The nanobody below is modelled against the bacterial UPF0235 protein A2341_25755. All structures and outcomes here come from computation, not experiment.

Target: MPAWLHPQGDVLLADVLVSTRASRTRIMGVHDGRLKVQVAAPPVDGQANKALIRFLAETLDVPRAQLEIVGGHANRRKTVRLISVTIQKVLLRLSPHRP

Starting nanobody: QVQLQESGGGLVQAGGSLRLSCVASGRLSSDTVNVWFRQAPGKERKFVAAIIRTMIYYAESVKGRFTISRDNAKNTVHLQMNSLKPEDTAVYYCHSLDDKTNEEYWGKGTQVTVSS

Predicted starting complex, target first:
């Protein structure tokens, strides 16, 4: 199991580190045990959170309703709950590529 | 249509070793996710190990004892299981997710029994 991915009953929790003011949104790798995601959004709480959820949902090919920030709403270090998403899909779609 | 076939299960005493193999019939893409799951009687199927491209992940309970590997030339995924414990007793399932087709494939499972 990646350090940033935790099963909790029927759901998965993803520990994420968000960086803002990027030209595009993408996964940057693993940083301090968290999945680092840069977002193309200003460092305004609601906008960065919306950009993160939109990106993760599109990347996993699931409705946004299956994703929820459950910790760190105003913090770069966030925890996202993934509902009805398999471990295999998370590993396939969210794991960083090697250079 | 891809089919997965596990082999290498059996009965072994605690502290022993087994090597599981999973052979795919048919072509899988280079970005295939290969996963081993296990299911003990009366329990939910649980994640054991995964290999994706060059990245490898283990369940905490098997880390340091189990090693997953992939032989792309033979379309085969292996699970080397060392220092086996009675708690490792389960049916072991091979699973593949093909990134290009988004298709999932499951093997029929192979029984591993670890006696005290």
């Amino acid at each position: 199991m990646p350090a940033w991915l935790h099963p909790q009953g029927d759901v998965l929790l993803a520990d994420v580190l968000v960086s803002t003011r990027a030209s595009r949104t993408r996964i940057m790798g693993v940083h301090d045990g968290r999945l680092k995601v840069q977002v193309a959004a200003p460092p305004v709480d609601g906008q960065a959170n919306k950009a993160l959820i939109r990106f993760l949902a599109e990347t996993l090919d699931v409705p946004r309703a299956q994703l929820e920030i459950v910790g760190g709403h105003a913090n770069r270090r966030k925890t996202v709950r993934l509902i009805s998403v398999t471990i295999q899909k998370v590993l396939l779609r969210l794991s960083p590529h090697r250079p | 249509q891809v089919q997965l076939q596990e082999s290498g299960g059996g009965l072994v005493q605690a502290g022993g070793s087994l090597r599981l193999s999973c052979v795919a019939s048919g072509r899988l893409s280079s970005d295939t996710v290969n996963v081993w799951f296990r299911q003990a009687p009366g329990k939910e199927r649980k994640f054991v190990a995964a290999i994706i491209r060059t990245m490898i992940y283990y369940a905490e309970s098997v880390k340091g004892r189990f090693t997953i590997s992939r032989d792309n030339a033979k379309n085969t995924v292996h699970l080397q299981m060392n220092s086996l414990k009675p708690e490792d007793t389960a049916v072991y399932y091979c699973h593949s997710l093909d990134d290009k087709t988004n298709e999932e494939y499951w093997g029929k499972g192979t029984q591993v029994t670890v006696s005290s």

Numbering runs sequentially along each chain, and every substitution is in the nanobody. Its Val33, Phe37, His95 and Leu97 lie against the target helix carrying Gln88 and Leu92. Its Phe47, Tyr57 and Tyr58 meet the target's N-terminus. This design is the first reference, the one to beat.

## Round 1

Q: Alanine 50 to valine, isoleucine 52 to glutamate, methionine 55 to glutamate and leucine 97 to alanine come together. The first two graze target Leu91, Met55 touches target Ser95, and Leu97 rests against target Gln88 and Leu92. What happens?

A: The variant ranks worse, with no reliable placement. Adding charge and trimming leucine may both disfavor this hydrophobic patch.

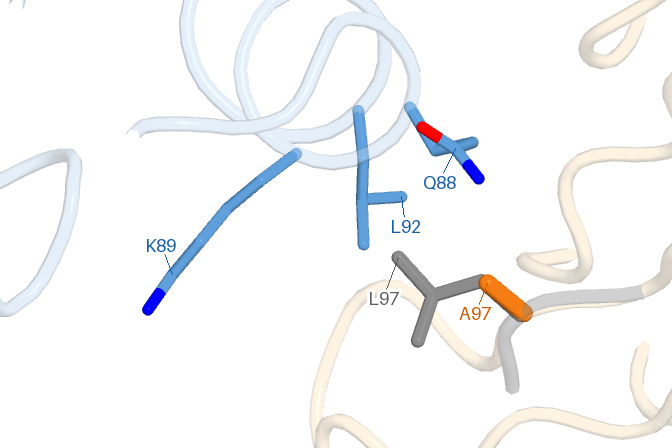
Leucine 97 to alanine, overlaid on the reference pose near target Gln88, Lys89 and Leu92, with the old side chain gray, the new orange and the target blue. Throughout, dashed lines are the polar contacts of just the one model drawn; a bond that most other predictions lack is treated as absent in the text.

## Round 2

Q: Arginine 53 to isoleucine alters a CDR2 residue brushing target Leu92, Ser95 and His97. How does it rank?

A: It scores below the reference, its pose uncertain. Arginine's reach and hydrogen-bond donors may matter here.

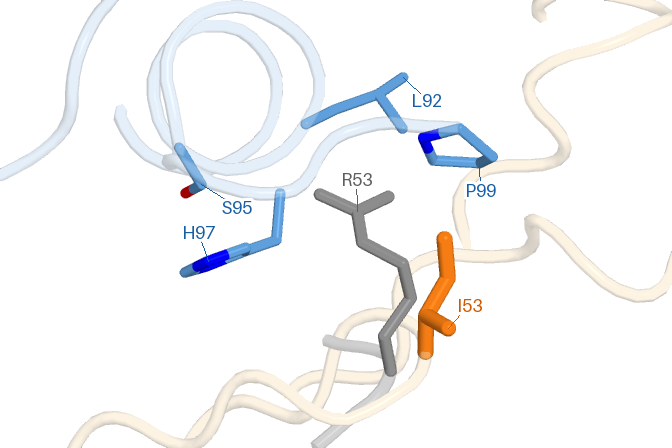
Arginine 53 to isoleucine near target Leu92, Ser95 and His97.

## Round 3

Q: What about valine 33 to threonine, valine 35 to threonine, arginine 53 to glutamate and threonine 54 to arginine? Val33 touches target Leu92; the others skim target Gln88, His97 and Arg98, respectively.

A: Predicted affinity is lower, and docking is unclear. Polar groups may suit the valine sites poorly, but no substitution is isolated.

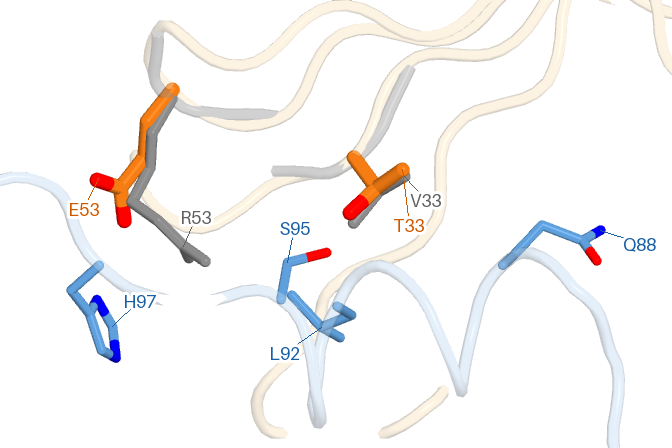
Arginine 53 to glutamate and valine 33 to threonine, overlaid near target Leu92 and His97.

## Round 4

Q: Arginine 53 to lysine and threonine 54 to serine join tyrosine 57 to leucine and histidine 95 to phenylalanine. Tyr57 contacts target Met1, Pro2 and Leu91 and hydrogen-bonds to target Ser95; His95 touches target Gln88. Better or worse?

A: It ranks worse and finds no dependable pose. Losing tyrosine's hydrogen bond is one possible cause.

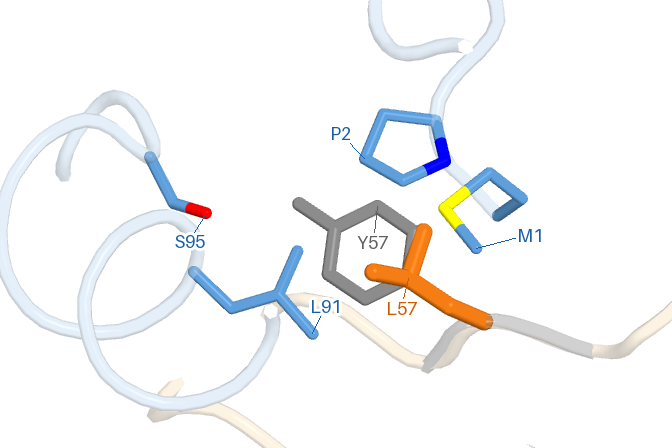
Tyrosine 57 to leucine, overlaid near target Met1, Pro2, Leu91 and Ser95.

## Round 5

Q: Does methionine 55 to leucine, against target Ser95, matter?

A: The score is essentially unchanged, so the reference stays. Leucine, similarly hydrophobic, keeps that contact.

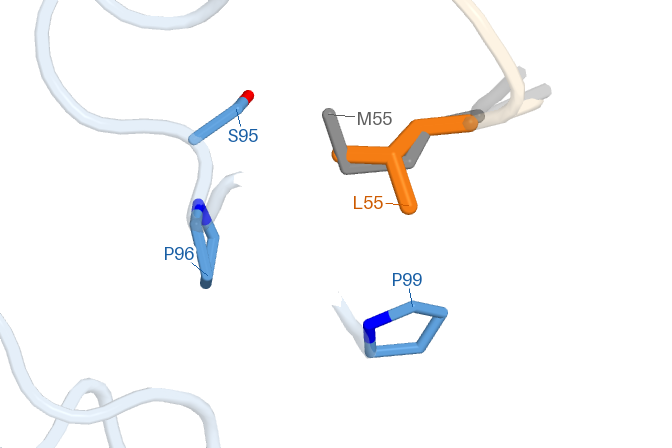
Methionine 55 to leucine near target Ser95 and Pro96.

## Round 6

Q: Valine 33 to arginine, tyrosine 57 to phenylalanine, alanine 59 to valine and aspartate 99 to glutamate are combined. Ala59 grazes target Met1; Asp99 forms a salt bridge with target Arg93. What follows?

A: A weaker binder is expected, with no settled orientation. Arginine may crowd target Leu92, and phenylalanine lacks tyrosine's hydroxyl.

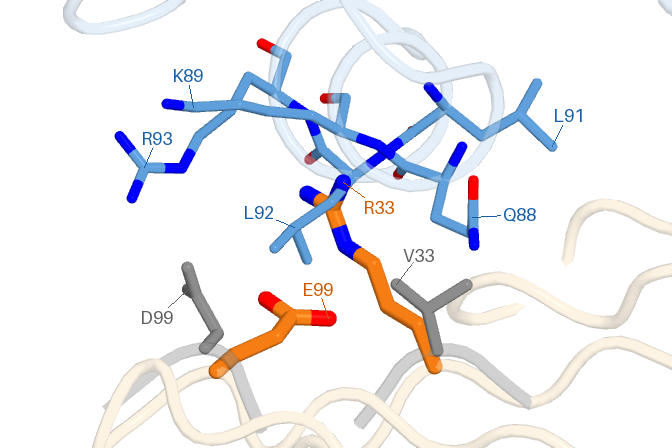
Valine 33 to arginine and aspartate 99 to glutamate, overlaid near target Leu92 and Arg93.

## Round 7

Q: What does tyrosine 57 to isoleucine do alone, at the site spanning target Met1 to Ser95?

A: It is inferior by the score and cannot be placed reliably. Hydrophobicity without the ring and hydroxyl seems insufficient.

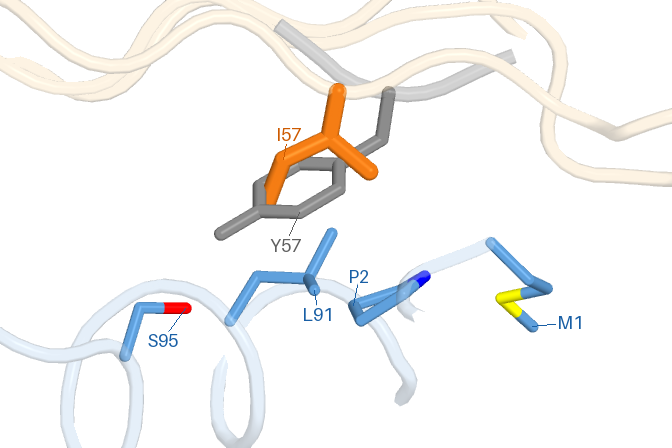
Tyrosine 57 to isoleucine near target Met1, Pro2, Leu91 and Ser95.

## Round 8

Q: How does histidine 95 to glutamine fare against target Gln88?

A: The design ranks worse, its pose in doubt. Histidine's flat ring may fit better than a flexible amide.

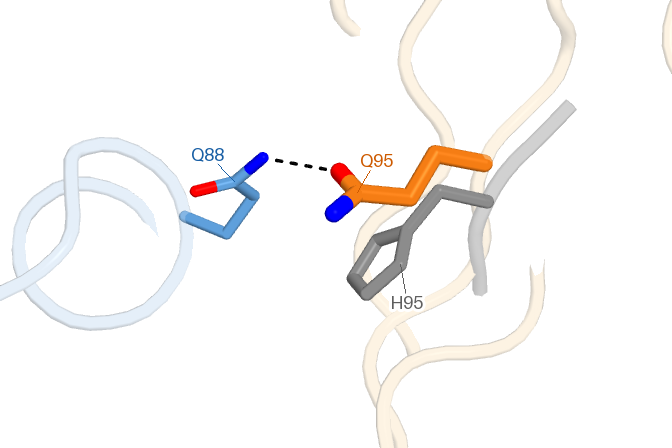
Histidine 95 to glutamine beside target Gln88.

## Round 9

Q: Valine 33 to tyrosine and leucine 97 to tryptophan, both against target Leu92, accompany methionine 55 to leucine and tyrosine 57 to glutamate. What results?

A: Predicted affinity falls, with no trustworthy pose. The large rings may crowd the helix, though Tyr57 is also lost.

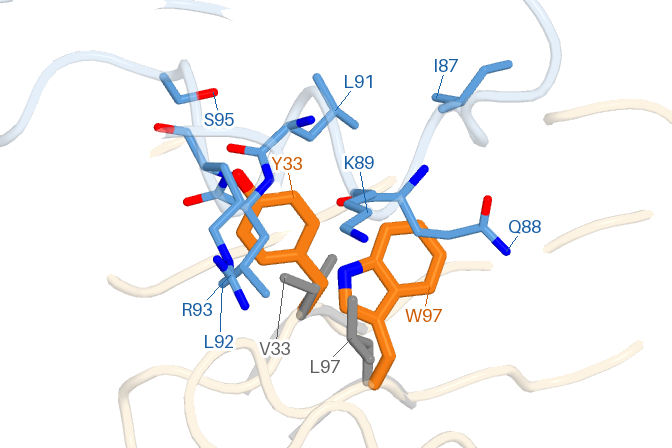
Leucine 97 to tryptophan and valine 33 to tyrosine, overlaid near target Gln88 and Leu92.

## Round 10

Q: What of valine 33 to glycine, isoleucine 52 to tryptophan, threonine 54 to glutamate and methionine 55 to phenylalanine? The originals lie along target Leu91 to Arg98.

A: The variant scores below the reference, and its docking is unresolved. Glycine may leave a gap while tryptophan overfills its site.

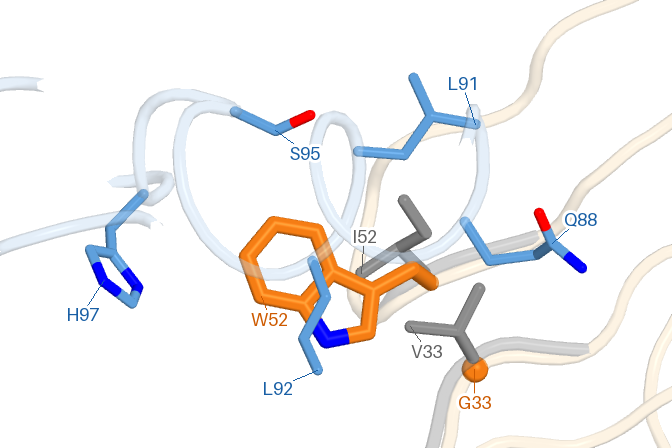
Isoleucine 52 to tryptophan and valine 33 to glycine, overlaid near target Leu91 and Leu92.

## Round 11

Q: Threonine 54 to glycine removes a side chain grazing target Arg98. What is the effect?

A: It ranks better and becomes the reference. Gly54 makes no lasting target contact, so contacts do not explain this; glycine may ease the CDR2 turn.

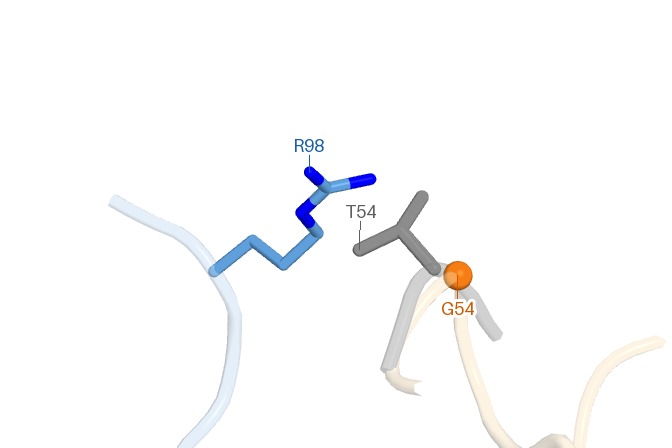
Threonine 54 to glycine near target Arg98.

## Round 12

Q: Aspartate 31 to glutamine and isoleucine 52 to valine, both skimming target Leu92, join tyrosine 57 to histidine and glutamate 104 to proline. Glu104 hydrogen-bonds to target Gln88. How do they fare?

A: The result is inferior by the score, without a credible pose. Histidine may fall short of target Ser95, and proline cannot keep glutamate's bond.

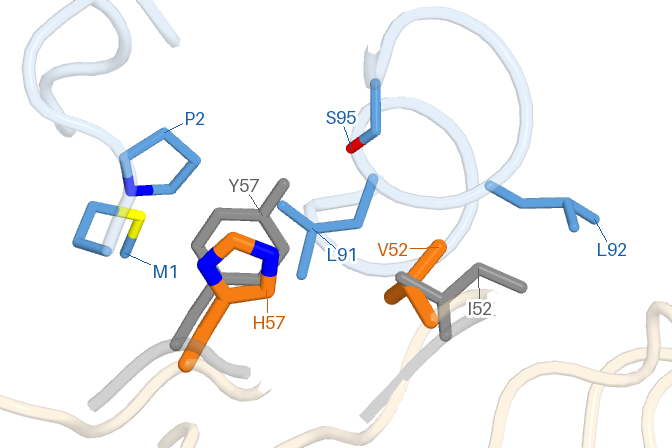
Tyrosine 57 to histidine and isoleucine 52 to valine near target Leu91, Leu92 and Ser95.

## Round 13

Q: Methionine 55 to leucine returns, now beside Gly54, with Met55 touching target Ser95 and Pro96. What happens?

A: Predicted affinity is far higher, making this the reference. Leu55 rests against target Pro96. Since this substitution was neutral in round 5, Gly54 probably lets the loop seat leucine better.

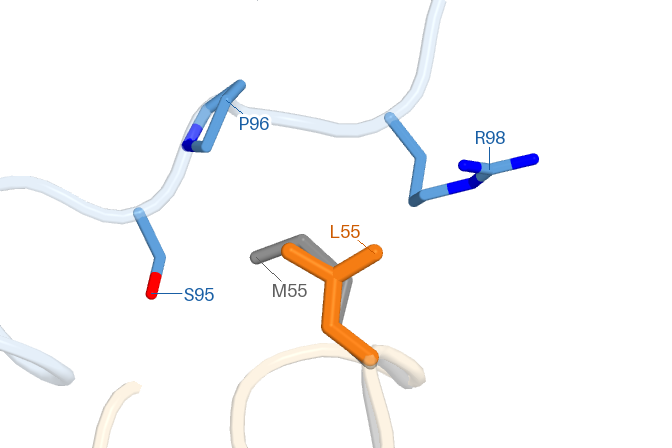
Methionine 55 to leucine near target Ser95, Pro96 and Arg98.

## Round 14

Q: What about arginine 53 to glutamine, tyrosine 57 to glutamine, leucine 97 to aspartate and aspartate 99 to tyrosine? Arg53 now hydrogen-bonds to target His97 and the backbone of target Ser95; Leu97 contacts target Gln88, Lys89 and Leu92.

A: It ranks far worse, with no convincing placement. Four well-engaged residues change, so blame cannot be apportioned.

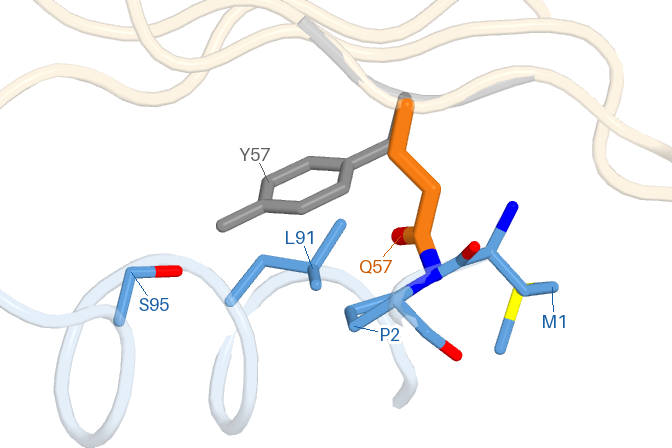
Tyrosine 57 to glutamine, overlaid near target Met1, Pro2, Leu91 and Ser95.

## Round 15

Q: Threonine 32 to serine changes a CDR1 residue without persistent target contact. Does the ranking move?

A: It stays about level, and the reference is kept. Serine likewise stays clear of the target.

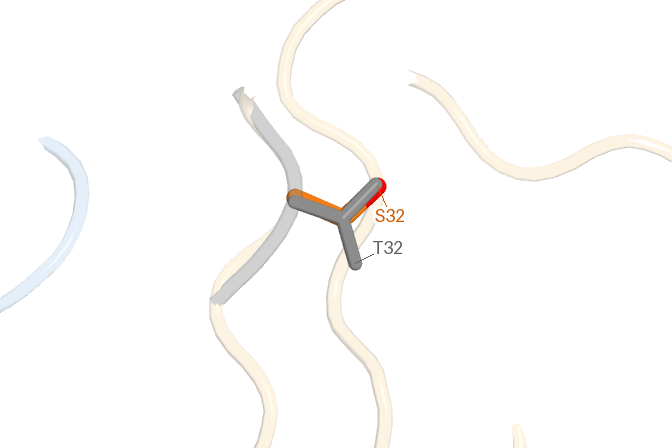
Threonine 32 to serine, with no target residue close enough to draw.

## Round 16

Q: Aspartate 31 to asparagine, threonine 32 to serine, valine 33 to leucine and isoleucine 52 to valine come together. Val33 touches target Gln88 and Leu92, and Ile52 target Leu92. What is predicted?

A: The design is superior by the score and becomes the reference. Leu33 also reaches target Leu91, while the other three make light contacts. Leu97 leaves target Lys89, and Asp99 trades its salt bridge with target Arg93 for a backbone hydrogen bond. Fuller hydrophobic packing may help, but no substitution can be credited alone.

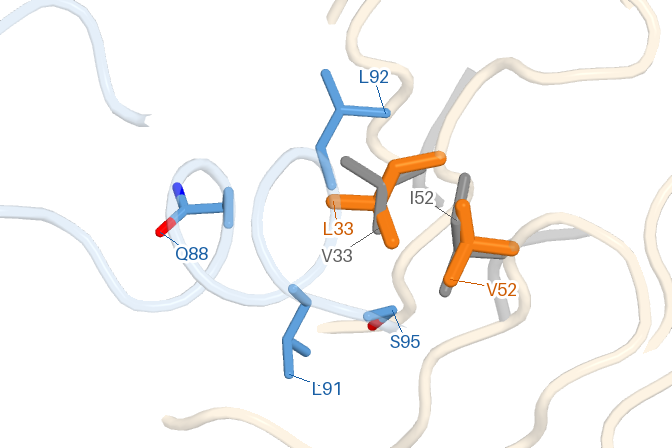
Valine 33 to leucine and isoleucine 52 to valine near target Gln88, Leu91 and Leu92.

## Round 17

Q: Serine 32 to arginine and alanine 59 to leucine alter residues grazing target Leu92 and Met1, respectively. Arginine 53 to lysine and tyrosine 57 to valine alter two hydrogen-bonding residues. What follows?

A: A far weaker binder is expected. Lys53 touches target His97 but loses arginine's hydrogen bonds; Val57 keeps only target Met1 and Pro2. These losses probably dominate, although Arg32 also leaves the target.

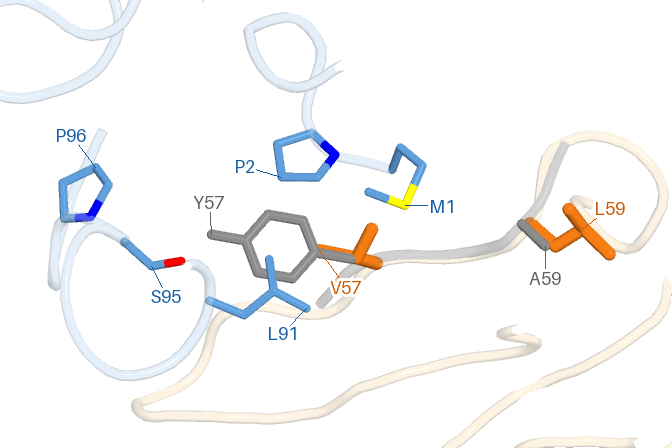
Tyrosine 57 to valine and alanine 59 to leucine near target Met1, Pro2 and Ser95.

## Round 18

Q: What of leucine 33 to arginine, tyrosine 57 to serine, leucine 97 to threonine and aspartate 99 to proline? The originals together cover target Leu91 and Leu92.

A: The variant scores far below the reference, its pose undetermined. Stripping hydrophobic cover from the helix is a likely reason.

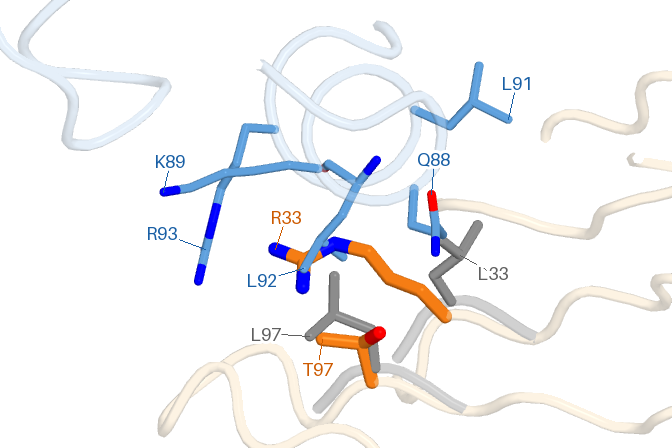
Leucine 33 to arginine and leucine 97 to threonine, overlaid near target Gln88, Leu91 and Leu92.

## What the predictions favor

The best design, from round 16, ranks far better than the start, with a moderately confident predicted interface. It carries Asn31, Ser32, Leu33, Val52, Gly54 and Leu55.

Final nanobody: QVQLQESGGGLVQAGGSLRLSCVASGRLSSNSLNVWFRQAPGKERKFVAAIVRGLIYYAESVKGRFTISRDNAKNTVHLQMNSLKPEDTAVYYCHSLDDKTNEEYWGKGTQVTVSS

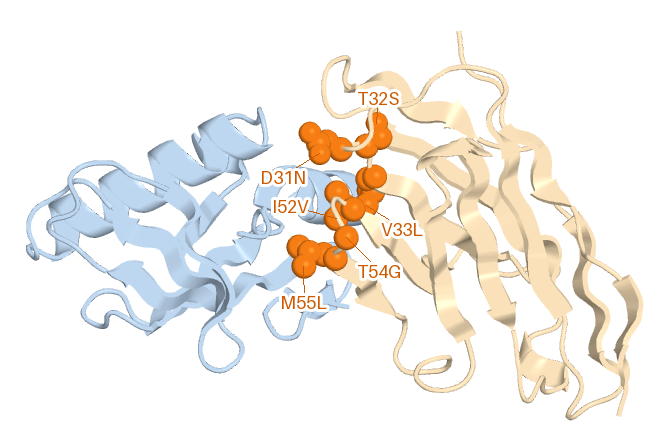
The final complex, with the target pale blue, the nanobody pale orange and changed side chains as orange spheres.

The predictions favor medium-sized hydrophobic side chains at nanobody positions 33 and 97, covering the helix around target Leu92, with His95 against target Gln88. Tyr57 supplies a ring for target Met1, Pro2 and Leu91 and a hydroxyl for target Ser95. Arg53 hydrogen-bonds to target His97 and the nearby backbone, while Asp99 and Asn102 engage target Arg93. Leucine at 55 is favored near target Pro96 when glycine precedes it.

Avoid replacing Arg53, Tyr57 or His95, since each has a single substitution that ranks worse. Charged, tiny or bulky residues at 33 and 97 also look unfavorable, though that evidence comes only from combined substitutions.